Scientist: The target is a toxin from Gammaproteobacteria: MRFNVSREALEDLRAIGRYTQKIWGAAQRRKYLNGLDERFRFLATNPLISPLRAEFSPPVRIHHHDSHLIVYLVEDTHITIIRVLHGSMDIEAHLDN

The starting antibody Fv is: VH: QVQLVESGGGLIQPGGSLRLSCAVSGFTVSDVAMTWVRQAPGKGLEWVSVIFVDGDTDYADSVVGRFTISRDNSKNTLYLQMNSLRAEDTAVYYCASPDPDRPPAGAFAYWGQGTLVTVSS VL: DIQMTQSPSTLSASVGDRVTITCRASQSISSWLAWYQQKPGKAPKLLIYDASKLQSGVPSRFSGSGSGTEFTLTISSLQPDDFATYYCQQTYDPTPITFGQGTKVDIK

Predicted complex (target, then binder):
């Protein structure tokens, strides 16, 4: 499978990039964002590795990567990265759109 | 083997100046944002200033215009120049940083033991 | 600016007690929260980062939970070494950096 990144997830990634660059600099920002991209490709190849969380509307899958939660949907031909949220963030509050 | 060691504290009269140093071992002082935090006797922790990797700085409202944060890579040292000191500046001053190898965890993994600044007549 | 409010300001507890400390943020900080322990005359020591992740070398009786605006630090079975003051800190905004006012844990 391939992956798509939602508009909201792109904004999440931009915020992560700005924060990381400010505190750790450009090289560490690049390393961390590349790690997330590699994880998205892994999820596209292994889309069912994380359990479906039916308590959310719509139901989503949630995968942990370092300090972030990757929230995604499995669609017919691809996955969609919906959000990249910090740690144990209140997932319901951020998925109400 | 990360170590942060503050120095330069002492007794000073109101209106005086001091320069604090924080000697950094185990990483390069410019590899991660470096922060000063103070604690007045019997009180809580109060942020003072930060210098970011790109050299941008920021200050608490209580010290802006009087304090200047800087760093010197050749000495691997963080500085806090304190001018126009007031009694309310009396505190133990700590330098602190996140782990330079664990972005994006911005919590302060490393702290010095602190240096006491006393401002009194 | 993000204000952090801790409760209680002080508590008394016995060795073996389960201790819970609460930290509230004035706005959502997602999971960008740290907990520190400080003993008299010593620097703060990081216990918990990202709201729930245990710093290396910290005993497993310490745990953190919460997200958004409400967070807790729990000590499952208080030990003599745990009598100290505890601070929360938001790491959501790089500046201003803000701490809770502290919670002192005293021996009963």
């Amino acid at each position: 499978m391939r992956f798509n990144v939602s508009r909201e997830a792109l904004e999440d990634l931009r915020a992560i990039g700005r924060y990381t660059q400010k505190i750790w600099g450009a090289a560490q920002r690049r390393k961390y964002l590349n790690g997330l991209d590699e994880r998205f490709r892994f999820l596209a190849t292994n889309p069912l590795i994380s359990p479906l969380r039916a308590e959310f509307s719509p139901p989503v899958r949630i995968h942990h990567h370092d300090s972030h939660l990757i929230v995604y949907l499995v669609e017919d031909t691809h996955i969609t990265i919906i959000r990249v949220l910090h740690g144990s963030m209140d997932i319901e509050a951020h998925l109400d759109n | 083997q990360v170590q942060l060691v503050e120095s330069g504290g002492g007794l000073i009269q109101p209106g005086g100046s001091l320069r604090l140093s924080c000697a950094v071992s185990g990483f390069t002082v410019s590899d991660v944002a470096m922060t000063w935090v103070r604690q007045a006797p019997g009180k809580g922790l109060e942020w003072v200033s930060v210098i970011f990797v790109d050299g941008d700085t920021d200050y608490a409202d209580s010290v802006v215009g009087r304090f200047t944060i800087s760093r010197d890579n050749s000495k691997n040292t963080l500085y806090l120049q304190m001018n126009s000191l007031r009694a309310e500046d009396t505190a133990v001053y700590y330098c602190a940083s996140p782990d330079p190898d664990r972005p994006p965890a911005g919590a302060f993994a490393y702290w010095g033991q602190g240096t006491l600044v006393t401002v009194s007549s | 600016d993000i204000q952090m409010t801790q409760s209680p300001s002080t508590l008394s507890a016995s060795v073996g007690d389960r201790v819970t400390i609460t930290c509230r943020a004035s706005q959502s900080i997602s999971s960008w929260l740290a907990w520190y322990q400080q003993k008299p005359g010593k620097a703060p020591k990081l216990l918990i980062y990202d709201a729930s992740k245990l710093q290396s070398g910290v005993p497993s009786r310490f745990s953190g939970s919460g997200s958004g605006t409400e967070f807790t630090l729990t000590i499952s079975s208080l030990q003599p070494d745990d009598f100290a003051t505890y601070y929360c800190q938001q790491t959501y905004d790089p500046t201003p950096i803000t701490f809770g006012q502290g919670t002192k844990v005293d021996i009963k």

Colleague: All structures and binding effects here are predictions from modeling, not measurements.

Scientist: Numbering each chain sequentially, with H: for heavy, L: for light and target residues unprefixed, what would you expect from H:aspartate 31 to asparagine with L:aspartate 50 to arginine?

Colleague: Expect weaker binding, likely. L:Asp50 in CDR-L2 hydrogen-bonds to Ser67 and His86. The longer, positive arginine gives up both bonds and reaches the Asp66 backbone, which L:Lys53 lets go. H:31 stays marginal, so the light-chain mutation is the likelier cause.

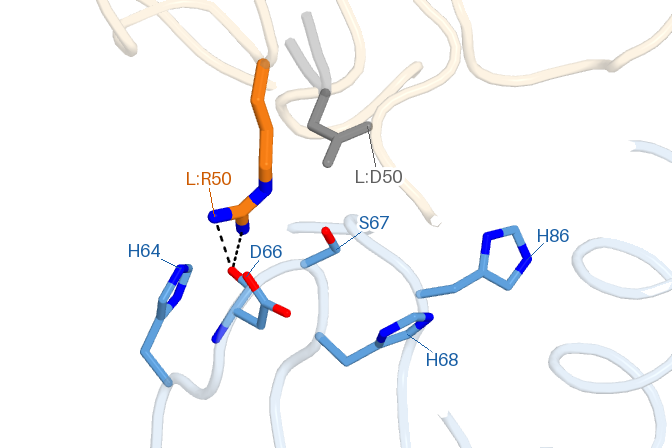
L:aspartate 50 to arginine near Asp66, Ser67 and His86, with the old side chain gray, the new orange and target residues blue. Throughout, dashed lines are the polar contacts of just the one model drawn; the discussion ignores those that don't recur across predictions.

Scientist: Is H:proline 104 to methionine with H:glycine 106 to phenylalanine predicted to bind more strongly than the parent?

Colleague: No, it is predicted weaker. In CDR-H3, methionine trades proline's Ser67 contact for Ile16, Thr20 and a backbone bond to His86, while phenylalanine covers Tyr19, Ile23 and Trp24. But the pose shifts and H:Val32 leaves Trp24. Losing proline's rigidity may outweigh the added packing.

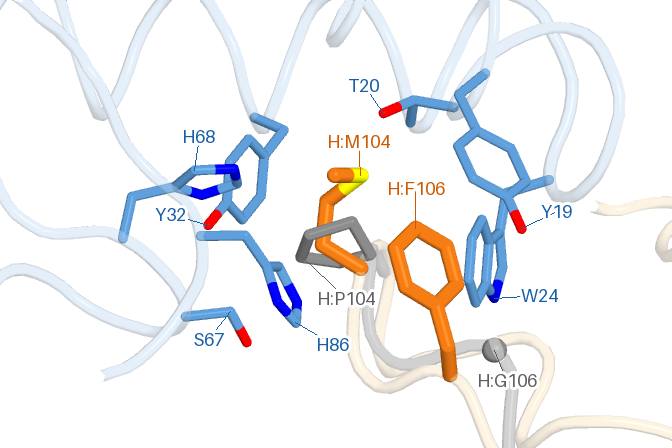
H:proline 104 to methionine and H:glycine 106 to phenylalanine, with Tyr19, Trp24 and Tyr32.

Scientist: Is H:aspartate 31 to threonine with H:alanine 105 to leucine worth synthesizing, if I go by predicted affinity?

Colleague: No, it is predicted to bind far worse, and no reliable pose emerges. Both original residues only graze the target around Trp24, so contacts explain little. Leucine may crowd CDR-H3.

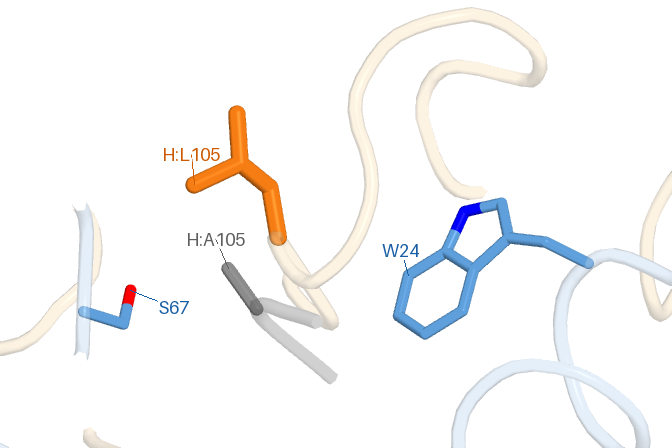
H:alanine 105 to leucine, with Trp24 and Ser67.

Scientist: Assess whether H:proline 100 to alanine with H:proline 103 to tyrosine is expected to gain or lose affinity.

Colleague: It is expected to lose a great deal, and its placement is uncertain. The parent's H:Pro100 backbone bonds to Gln28, and H:Pro103 rests on Trp24 and Gln28. These rings plausibly hold CDR-H3 in shape.

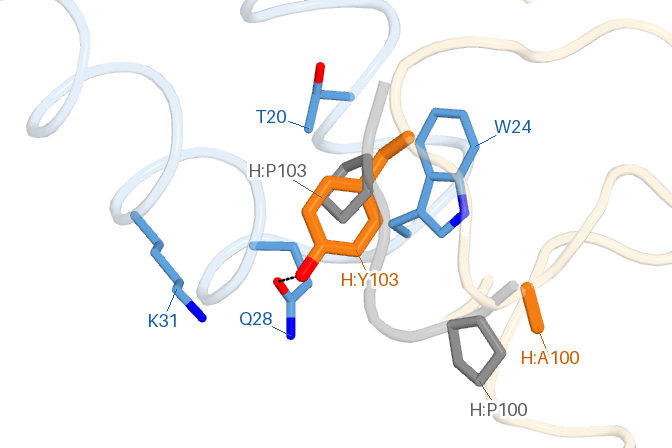
H:proline 100 to alanine and H:proline 103 to tyrosine, with Trp24 and Gln28.

Scientist: What would you expect from H:phenylalanine 52 to aspartate with H:valine 53 to lysine?

Colleague: Expect much weaker binding, with no dependable pose. In CDR-H2, H:Phe52 lies against Lys22, while H:Val53 bonds to its backbone and contacts Trp24 and Gly25. Charges probably suit this nonpolar packing poorly.

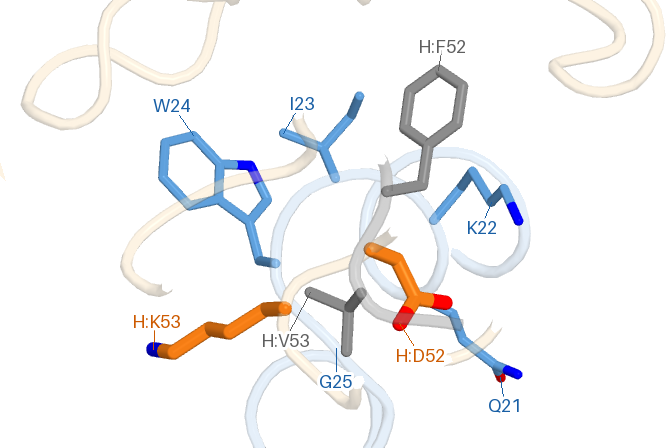
H:phenylalanine 52 to aspartate and H:valine 53 to lysine, with Lys22, Trp24 and Gly25.

Scientist: Is H:alanine 33 to methionine with H:alanine 105 to serine predicted to be a stronger binder?

Colleague: Yes, it is predicted stronger and becomes the parent. Methionine in CDR-H1 keeps alanine's backbone bond and packing with Ile23, and serine just brushes Trp24 and Ser67. Elsewhere, L:Ser52 gains a hydrogen bond to Ser88 and L:Pro94 reaches Ile23. The benefit may be indirect, and neither mutation can be credited alone.

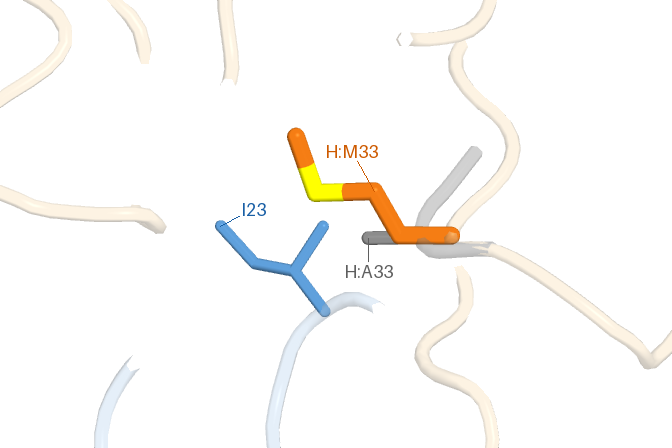
H:alanine 33 to methionine, with Ile23.

Scientist: Is H:phenylalanine 52 to leucine with H:proline 104 to valine worth making?

Colleague: No, it is expected to bind far worse, and the model cannot place it confidently. Both replacements are hydrophobic, but one removes the aromatic face on Lys22 and the other frees the CDR-H3 backbone. Shape seems to matter here.

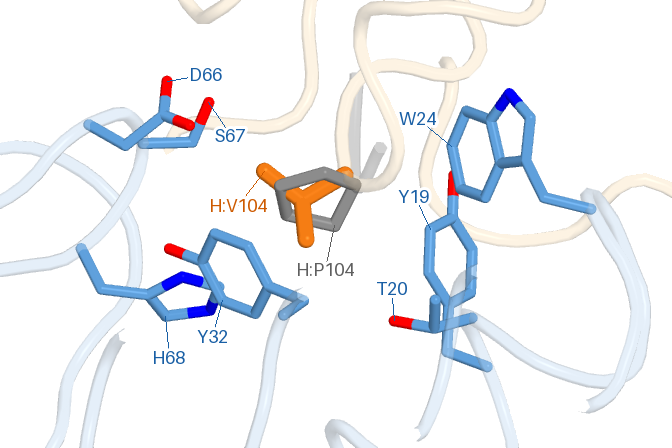
H:proline 104 to valine, with Tyr32, Ser67 and His68.

Scientist: Assess H:valine 32 to tyrosine with L:tyrosine 92 to leucine.

Colleague: It is predicted to lose much affinity. H:Val32 touches Ile23 and Trp24, whereas the bulkier tyrosine keeps only Trp24. L:92 stays peripheral to Tyr19. The L:Ser52 bond to Ser88 disappears, though H:Val53 gains a backbone bond to Lys22. These changes only partly explain the drop.

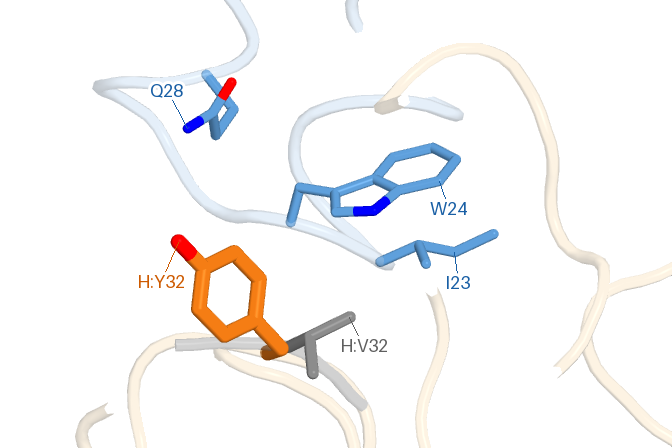
H:valine 32 to tyrosine, with Ile23, Trp24 and Gln28.

Scientist: What would you expect from H:arginine 102 to phenylalanine with L:threonine 91 to methionine?

Colleague: Expect much weaker binding, likely. H:102 hardly meets Trp24 either way, and L:91 keeps its backbone bond to Tyr19. However, L:Pro94 loses Tyr19 and Ile23, suggesting that CDR-L3 is disturbed.

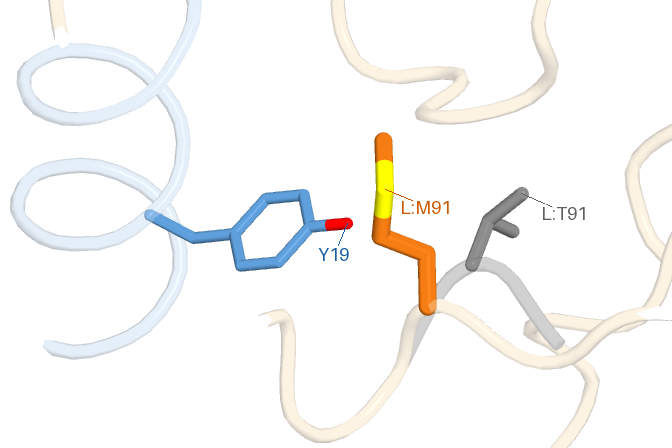
L:threonine 91 to methionine, with Tyr19.

Scientist: Does H:arginine 102 to glutamine with L:proline 94 to phenylalanine beat the parent?

Colleague: No, it is predicted weaker. Glutamine stays marginal, and phenylalanine covers the same Tyr19 and Ile23 as proline. Meanwhile L:Ser30 and L:Ser31 lose Met89, so the larger ring may unsettle the light chain's fit.

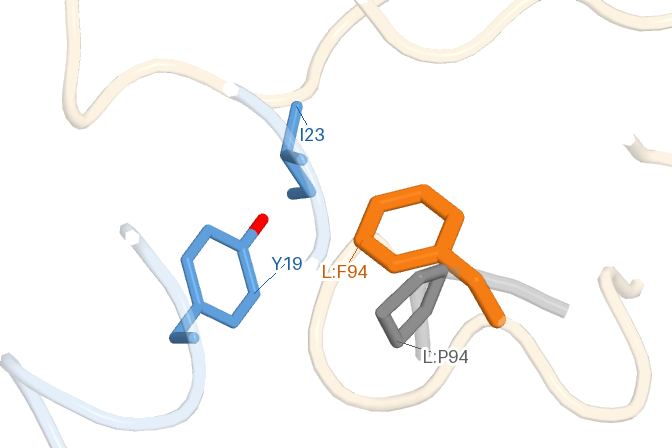
L:proline 94 to phenylalanine, with Tyr19 and Ile23.

Scientist: Is H:aspartate 31 to glutamate with H:phenylalanine 52 to tyrosine worth synthesizing?

Colleague: No, it is predicted to bind worse. Glutamate remains at the fringe, and tyrosine still lies on Lys22, its hydroxyl adding no bond. L:Ser31 and L:Ser52 lose hydrogen bonds to Met89 and Ser88, a distant effect the local contacts don't explain.

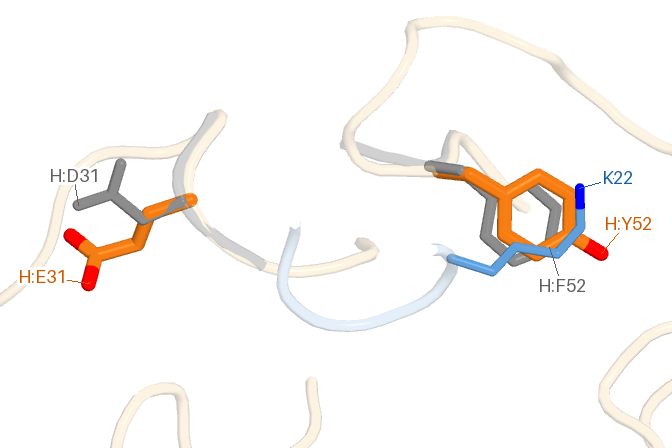
H:aspartate 31 to glutamate and H:phenylalanine 52 to tyrosine, with Lys22.

Scientist: Assess H:methionine 33 to phenylalanine with H:proline 98 to phenylalanine.

Colleague: It is expected to lose affinity heavily, with no trustworthy pose. H:Met33 holds Ile23, and H:Pro98 skims Ile23 and Trp24. Two stiff aromatic rings may overfill that space.

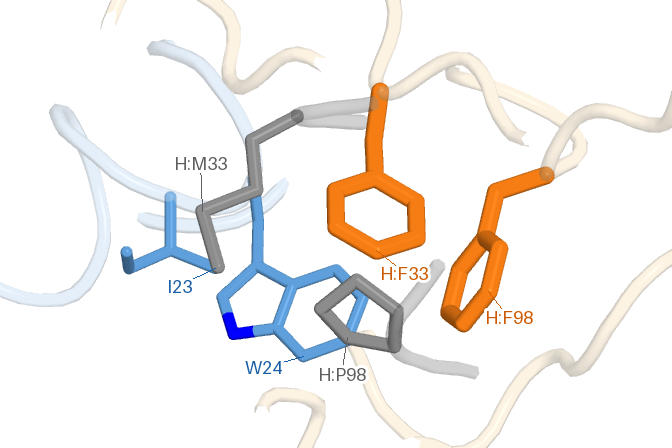
H:methionine 33 and H:proline 98, each to phenylalanine, with Ile23 and Trp24.

Scientist: What would you expect from H:valine 32 to threonine with H:proline 103 to threonine?

Colleague: Expect far weaker binding, and an unresolved pose. Both original residues press on Trp24, with valine also on Ile23 and proline on Gln28. Threonines would bring hydroxyls to that largely hydrophobic patch and could loosen CDR-H3.

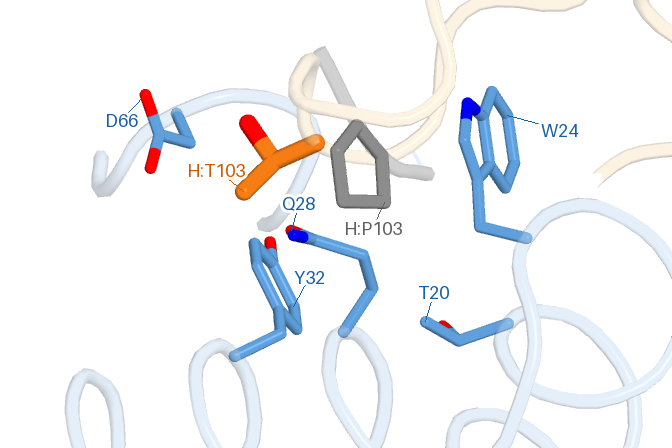
H:proline 103 to threonine, with Trp24 and Gln28.

Scientist: Is H:methionine 33 to glycine with L:tryptophan 32 to methionine expected to be stronger than the parent?

Colleague: Yes, it is predicted stronger and is carried forward. Glycine loses the packing on Ile23 but retains the backbone bond. In CDR-L1, methionine keeps tryptophan's contacts with Tyr19 and His86, and H:Pro104 now reaches Tyr19. Slimmer side chains may let the loops settle closer.

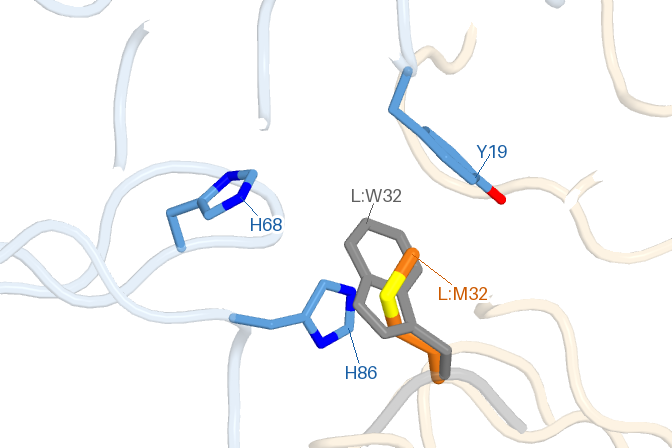
L:tryptophan 32 to methionine, with Tyr19, His68 and His86.

Scientist: Is H:valine 53 to arginine with H:aspartate 56 to asparagine worth making?

Colleague: No, its predicted binding is far worse, and no convincing pose appears. Asparagine cannot keep aspartate's salt bridge to Lys22. Arginine puts a long, positive side chain near that lysine, where valine fits against Trp24 and Gly25.

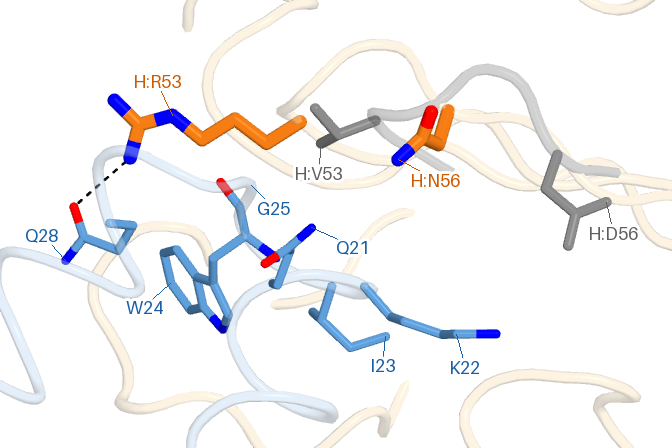
H:valine 53 to arginine and H:aspartate 56 to asparagine, with Lys22, Trp24 and Gly25.

Scientist: Assess H:glycine 33 to alanine with H:glycine 106 to tyrosine.

Colleague: It is predicted to gain affinity, and becomes the parent. Alanine keeps the backbone bond and restores packing on Ile23. Tyrosine covers Tyr19 and Ile23, where glycine offered almost nothing, so both plausibly fill gaps. Phenylalanine at H:106 featured in a candidate predicted to be weaker, but that one also replaced H:Pro104.

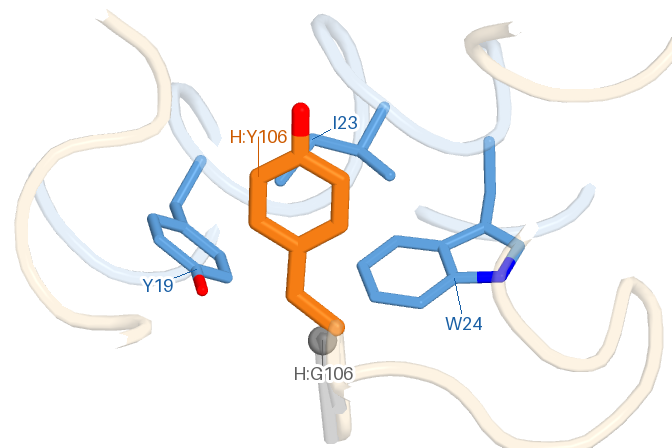
H:glycine 106 to tyrosine, with Tyr19, Ile23 and Trp24.

Scientist: What would you expect from L:serine 30 to tryptophan with L:aspartate 50 to histidine?

Colleague: Expect weaker binding, likely. Histidine keeps the Ser67 hydrogen bond and adds one to His86, and H:Pro103 gains Thr20. But tryptophan trades serine's His86 and Met89 contacts for Leu85 and His94, and framework L:Ser67 loses Ser88. The bulk may push this edge out of place.

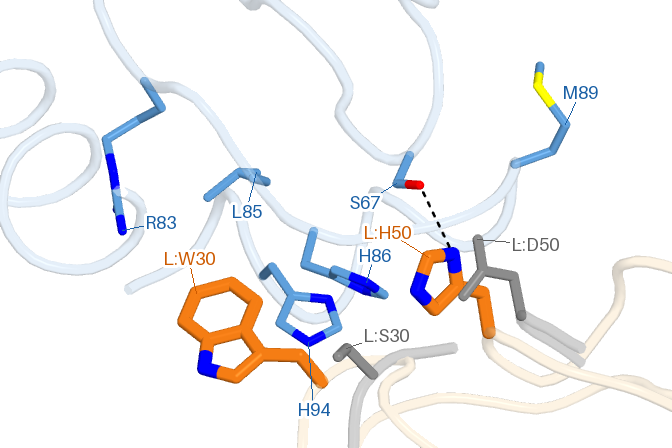
L:serine 30 to tryptophan and L:aspartate 50 to histidine, with Ser67, His86, Met89 and His94.

Scientist: Which design is best overall?

Colleague: The current parent, which is predicted to bind far better than the start and has a confidently modeled interface. Its net mutations are H:alanine 105 to serine, H:glycine 106 to tyrosine and L:tryptophan 32 to methionine.

Its sequence is: VH: QVQLVESGGGLIQPGGSLRLSCAVSGFTVSDVAMTWVRQAPGKGLEWVSVIFVDGDTDYADSVVGRFTISRDNSKNTLYLQMNSLRAEDTAVYYCASPDPDRPPSYAFAYWGQGTLVTVSS VL: DIQMTQSPSTLSASVGDRVTITCRASQSISSMLAWYQQKPGKAPKLLIYDASKLQSGVPSRFSGSGSGTEFTLTISSLQPDDFATYYCQQTYDPTPITFGQGTKVDIK

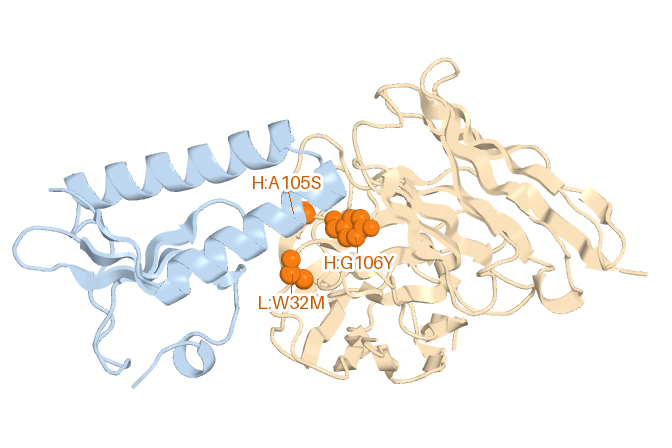
The whole final complex, target pale blue and binder pale orange, with side chains that differ from the start as orange spheres.

Scientist: What does this target want from a binder?

Colleague: The predictions favor close nonpolar packing around the helical residues Tyr19, Ile23 and Trp24. That comes from compact valines at H:32 and H:53, tyrosine at H:106, flexible methionine at L:32, and prolines at H:98, H:103, H:104 and L:94. At H:33, alanine, methionine and glycine all keep the backbone bond to Ile23, which may matter more than the side chain. H:Asp99, H:Pro100 and L:Thr91 add further backbone bonds.

At Lys22, the predictions favor H:Phe52 alongside the negative H:Asp54 and H:Asp56. From Asp66 to Ser67 and His86 to Met89, they favor polar partners: L:Asp50, L:Lys53 and small serines at L:30, L:31 and L:67.

They disfavor replacing the interface prolines, putting positive charge at H:53, and adding bulk at H:32, H:105, L:30 or L:91. Every candidate pairs two mutations, so each single-position preference remains an inference.